User: The target is a 2'-5' RNA ligase family protein from a Candidatus Competibacteraceae bacterium.

Target sequence: MITDSGEHSLWLLPSRPDEKRLQELIQELSAEFGTPCFQPHLTLLGDVTLGRAKIKQGARQALTNTAPINAQVLEIGYLDEYFRSFFLRMNHQPALLALYERSCQQLGVAPDSGFMPHISLLYGPLQLAAKKALQMRLMPALVRETICFDRVAVVRSAKSVPIHDWTVLDILALQ

Starting binder: METYMERLLEIWQRLDKRQQALLIKVVVNSDDDEVERIFEKWEEVKDRLDSEDAVKEFVKFLKEVAKNQ

Computed backbone of the complex, before any changes:
């Protein structure tokens, strides 16, 4: 069952229509490449060692008076990193960055100047040629699209937690 | 300033499905310097020729690149 182990993350979640479309895509890629399937999300803060109750309290304060956030997909990116293997890179939308900064403040985490807002589509290794082909295949439908984010989730999710054990613990609506 | 993806999308929108498949084949087998030369070729033909002739000449260029890969 869910523990207060301090292996938590704070996720920004796409609205239900965007979540449905992104979930279907993640499922298709998982089936095609044999990679893990997971819920679409933008990580605000990962690998947070605070307990669930403290993270929830901080998240509630950080999102106070925050309306749903519309951000644009700038590009499809890939890196040779397990958890940033293939992803949608989002623009530096001011409300999104402000929410990130308030989340850091509330949770006592120093902001990362290199914060890159993104939604992963695939985790784990994939051949470079396959990443390039997939990027070309997906770009017409996704680049310049707007994703609406309307919820923040406290999740049991960290590098040390197997993906199949990732669990949404609390959801807080923006507004 | 145009991103890599915006430059690709501009080209993509001008091509039919068969030509798009050729672009994919060429780009997948190209390093970053080669992709930049492909972008430069597109800009050159786009600036010099009308739309239909620009695409025709660009596709001929892509076929030549593919032969040399």

Every structure and binding effect discussed here is computed, not measured. In the first trial, what do the binder edits L8I, L9V, L23G and I24A do?

Expert: Together they are predicted to weaken binding. They reshape or shrink hydrophobic side chains in the binder's first two helices. Neither version docks reliably, so contacts cannot explain the result, and the start remains the working design.

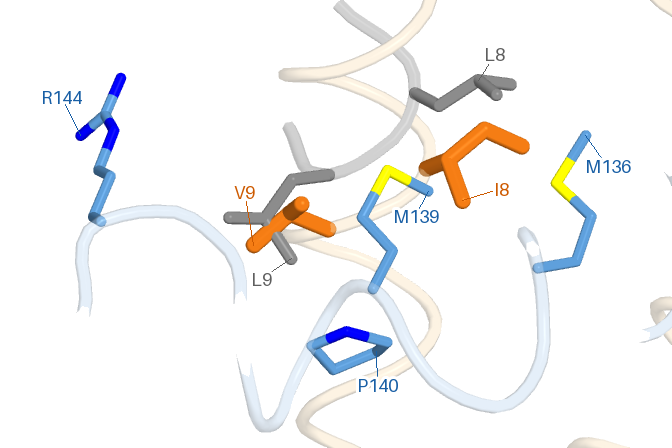
L8I and L9V near target Met136, Met139, Pro140 and Arg144, with old side chains gray, new ones orange and target residues blue. These views use one predicted model apiece and draw its polar contacts as dashes; some don't hold up in repeat predictions, and the text doesn't count them.

User: What about E6K?

Expert: Predicted affinity falls. The edit reverses a charge on binder helix 1, and the binder's placement stays uncertain.

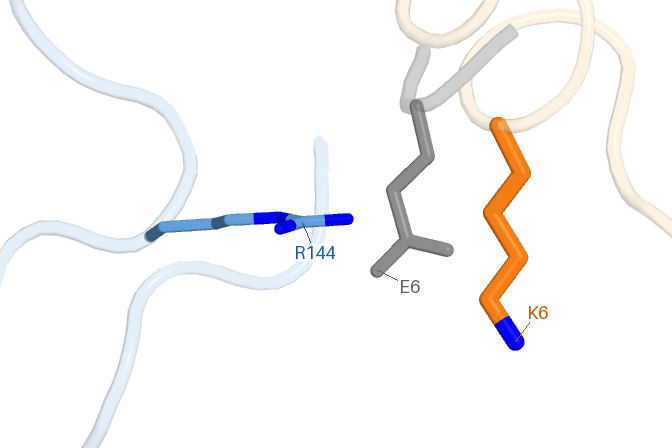
E6K with target Arg144.

User: And L8Y, L23I, V28T and S30D?

Expert: This set underperforms in silico. It alters two binder helices and a loop, but yields no dependable interface to interpret.

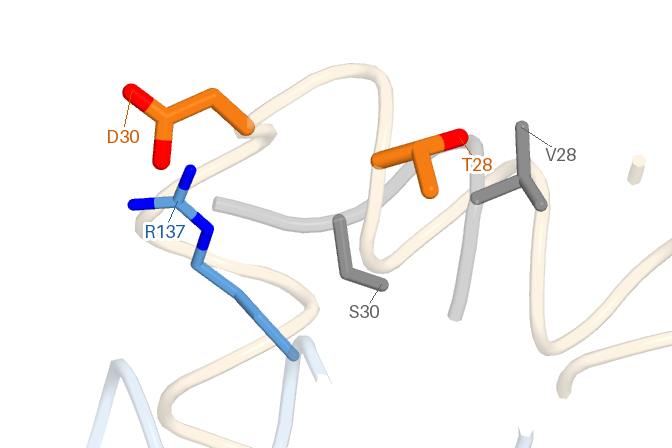
V28T and S30D with target Arg137, the old binder overlaid on the new pose.

User: How do M5I, E6L, L9F and I24Y fare?

Expert: They are predicted to impair binding. With two more aromatic rings and one less charge, the binder still finds no definite site.

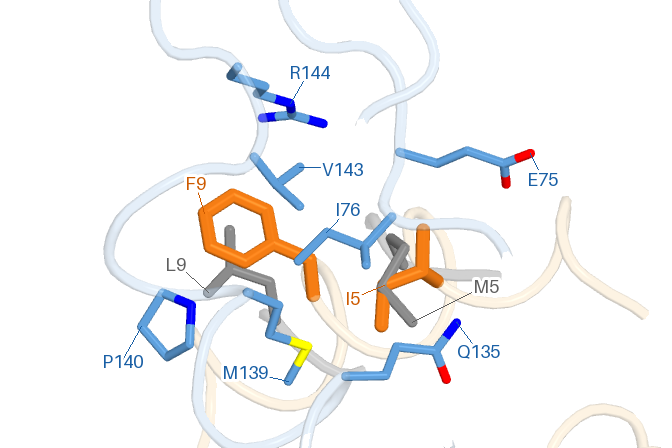
M5I and L9F with target Glu75, Met139, Val143 and Arg144.

User: What does V28Y do?

Expert: It is predicted to diminish binding. A large aromatic replaces a small branched side chain on binder helix 2, but the docking is too uncertain to suggest a cause.

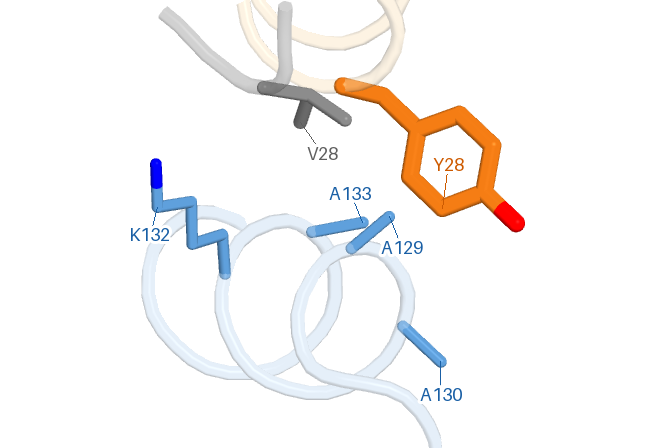
V28Y with target Ala129, Ala130, Lys132 and Ala133.

User: And I24K?

Expert: Predicted affinity rises, and the edit enters the working design. The previously unplaced binder now adopts a credible pose, with Lys24 on helix 2 resting against target Met136. Lysine may suit this spot because its hydrocarbon stem can lie against methionine while its charged tip stays in water.

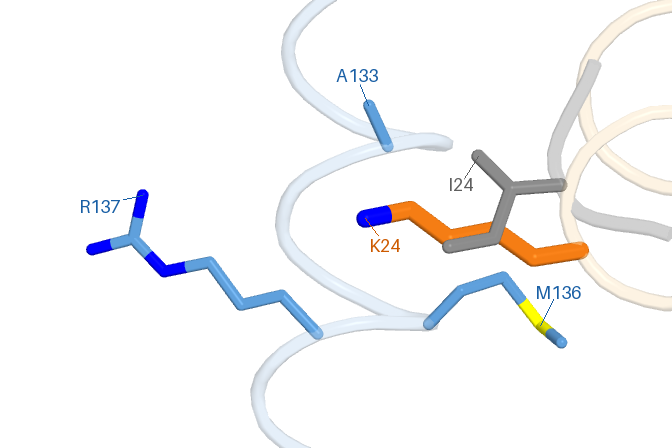
I24K with target Ala133, Met136 and Arg137.

User: What happens with M5S?

Expert: It is predicted to strengthen binding and is carried forward. On binder helix 1, Met5 lies against target Glu75, Gln135, Met139 and Val143. Ser5 keeps the Glu75 and Val143 contacts and adds a hydrogen bond to the backbone of target Ile76. Binder Thr3, Tyr4 and Leu8 also gain contact with target Glu75, Gln135 and Met136, respectively, suggesting that the smaller side chain lets the helix settle closer.

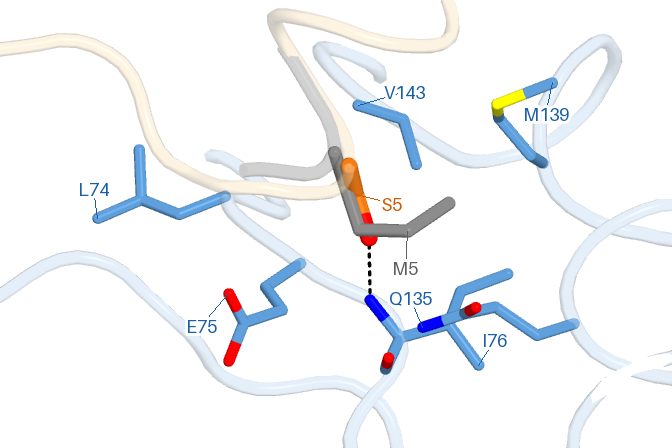
M5S with target Glu75, Ile76, Gln135, Met139 and Val143.

User: How about W12M?

Expert: Predicted affinity falls sharply. Trp12 on binder helix 1 covers target Met136, Met139 and Pro140, whereas with Met12 the binder has no reliable placement. A thin, flexible chain probably cannot replace the broad ring on this hydrophobic patch.

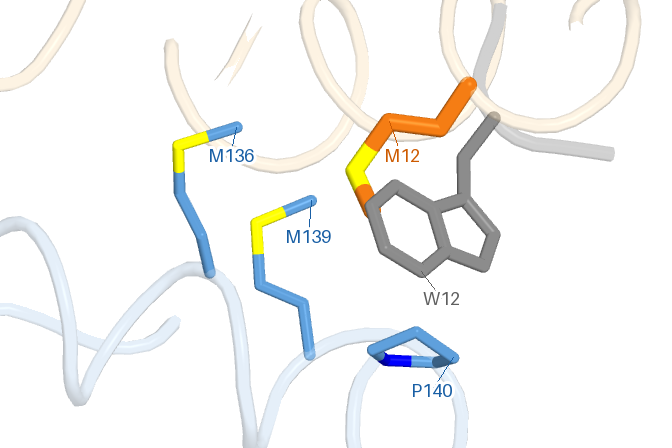
W12M with target Met136, Met139 and Pro140.

User: What do S5W, W12F, V27D and V28W do together?

Expert: They are predicted to impair binding severely, and the defined pose disappears. The binder gives up the Ser5 hydroxyl and the larger ring of Trp12. A charge replaces its Val27, which touches target Met136, and a bulky ring replaces its Val28, beside target Lys132 and Ala133. Any of these could hurt, and the trial does not separate them.

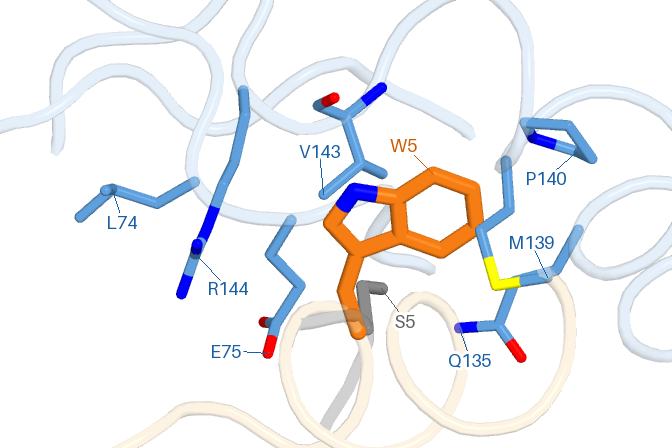
S5W with target Glu75, Gln135, Met139 and Val143, the variant overlaid on the earlier design's pose.

User: And E6L on its own?

Expert: It underperforms by a wide margin in silico. Binder Glu6 forms a salt bridge with target Arg144, while Leu6 touches target Val143 and Arg144 without pairing charges. Binder Thr3 also loses contact with target Leu74, and binder Leu9 with target Met139, so the cost may reflect a wider disturbance of the helix's fit.

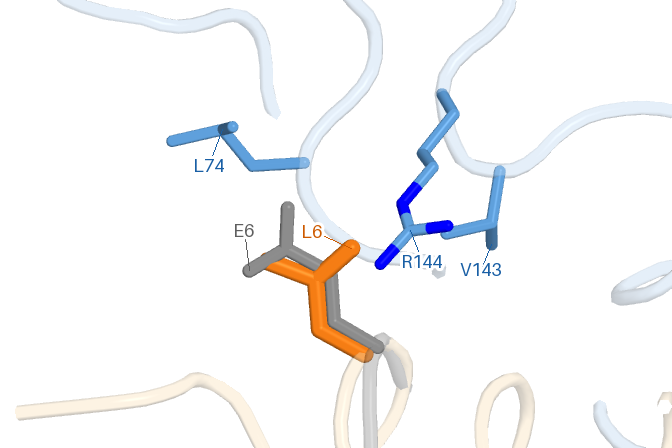
E6L with target Leu74, Val143 and Arg144.

User: What about L8M?

Expert: It is predicted to weaken binding greatly. Both side chains reach target Met136 and Met139 from helix 1, while binder Leu9 shifts from target Met139 to Pro140. So small a rearrangement does not readily explain so large a loss.

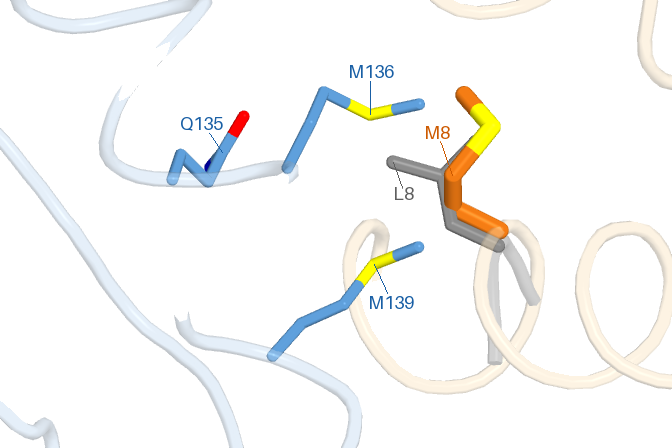
L8M with target Gln135, Met136 and Met139.

User: How do E2L, Y4H, V65I and A66E fare?

Expert: They are predicted to improve binding, and all four join the working design. In the binder's opening loop, Glu2's salt bridge with target Arg144 gives way to a glancing contact from Leu2. Binder Tyr4 leans on target Gln135, whereas His4 hydrogen-bonds through its backbone to target Glu75. Binder Leu8 loses contact with target Met139, and positions 65 and 66 on binder helix 4 make no lasting target contact before or after. Better seating of helix 1 against Glu75 is plausible, but no single edit can take the credit.

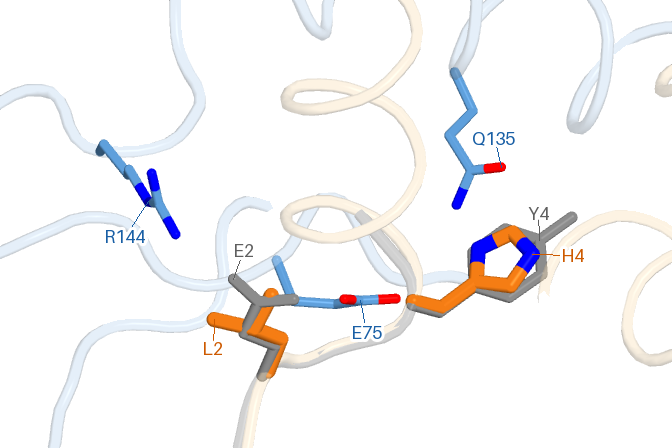
Y4H and E2L with target Glu75, Gln135 and Arg144.

User: What does H4R do?

Expert: Predicted affinity is about unchanged, so the binder keeps His4. Arg4 only grazes target Gln135, and the hydrogen bonds from binder positions 3, 4 and 5 to target Glu75 vanish. That network therefore seems dispensable here.

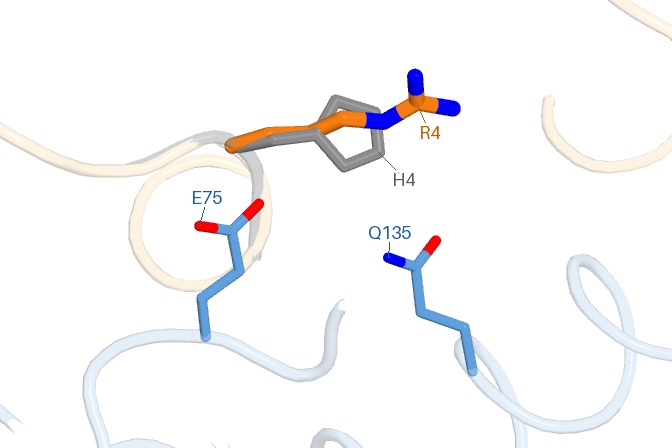
H4R with target Glu75 and Gln135.

User: And L2F, E6A, L8A and K24R?

Expert: The combination is predicted to diminish binding substantially. Binder position 2 now brushes target Tyr78 instead of Arg144, and Ala6 trades the salt bridge for a backbone hydrogen bond to target Glu75. Binder Ala8 and Arg24 still meet target Met136, with Ala8 also reaching Met139. Binder Thr3 moves its hydrogen bond from target Leu74 to Ile76, and binder His4 loses its bond to Glu75. Helix 1 appears to shift, though the cause cannot be assigned to one edit.

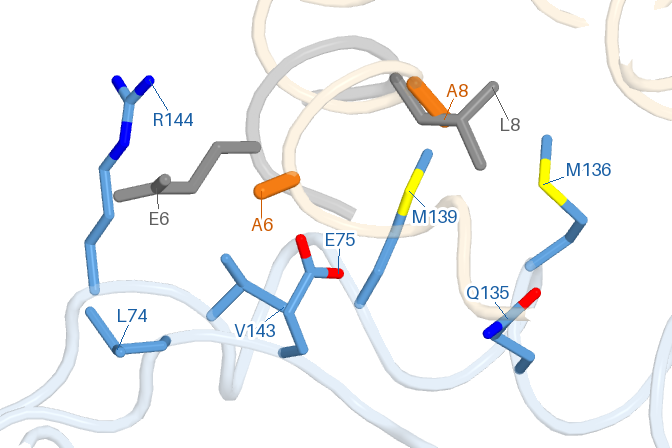
E6A and L8A with target Glu75, Met136, Met139 and Arg144.

User: What happens with E6M?

Expert: It performs about equally in silico, and the working design keeps Glu6. Met6 lies against target Leu74 and Arg144, without the salt bridge. Binder Leu8 and Val28 gain packing with target Met139 and Lys132, respectively, while binder Thr3 and Ser5 lose hydrogen bonds to target Glu75. New packing may offset these losses, so the missing charge alone is unlikely to explain E6L, although that edit sits in an earlier design.

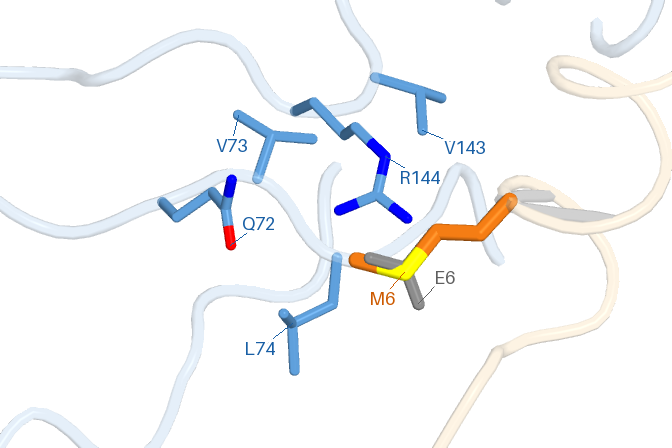
E6M with target Leu74, Val143 and Arg144.

User: Which design comes out best, and what does this target want from a binder?

Expert: The working design with E2L, Y4H, M5S, I24K, V65I and A66E far outperforms the start in silico and has a confidently modelled interface.

Its sequence: MLTHSERLLEIWQRLDKRQQALLKKVVVNSDDDEVERIFEKWEEVKDRLDSEDAVKEFVKFLKEIEKNQ

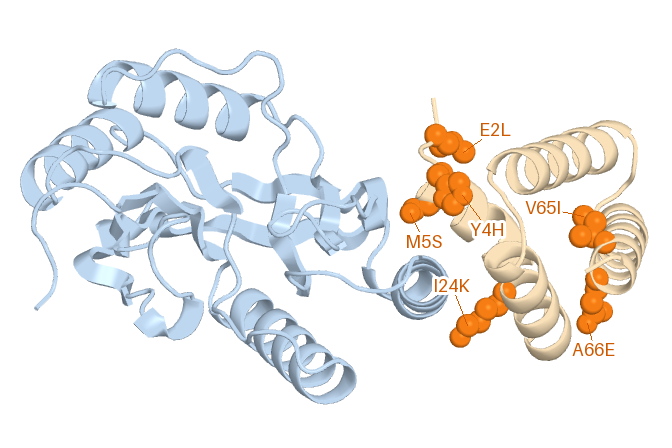
The final complex, with the target pale blue, the binder pale orange and side chains that differ from the start as orange spheres.

The predictions favor hydrophobic cover over target Met136, Met139 and Pro140. That means a broad aromatic ring at binder Trp12, supported by aliphatic Leu8, Leu9, Leu23 and Val27 and the stem of Lys24. Nearby, the backbones of binder Val28 and Ser30 hydrogen-bond to target Lys132.

Along the target strand from Leu74 to Ile76, they favor a small polar serine at binder position 5, with Thr3 adding hydrogen bonds and position 4 accepting histidine or arginine. Facing target Arg144, binder position 6 does about equally well with glutamate or methionine, both long and flexible.

The clearest things to avoid are methionine at binder position 8 or 12 and leucine at 6. Bulk at 5 or 28 and charge at 27 also look unfavorable, but that evidence comes from combined edits or uncertain poses.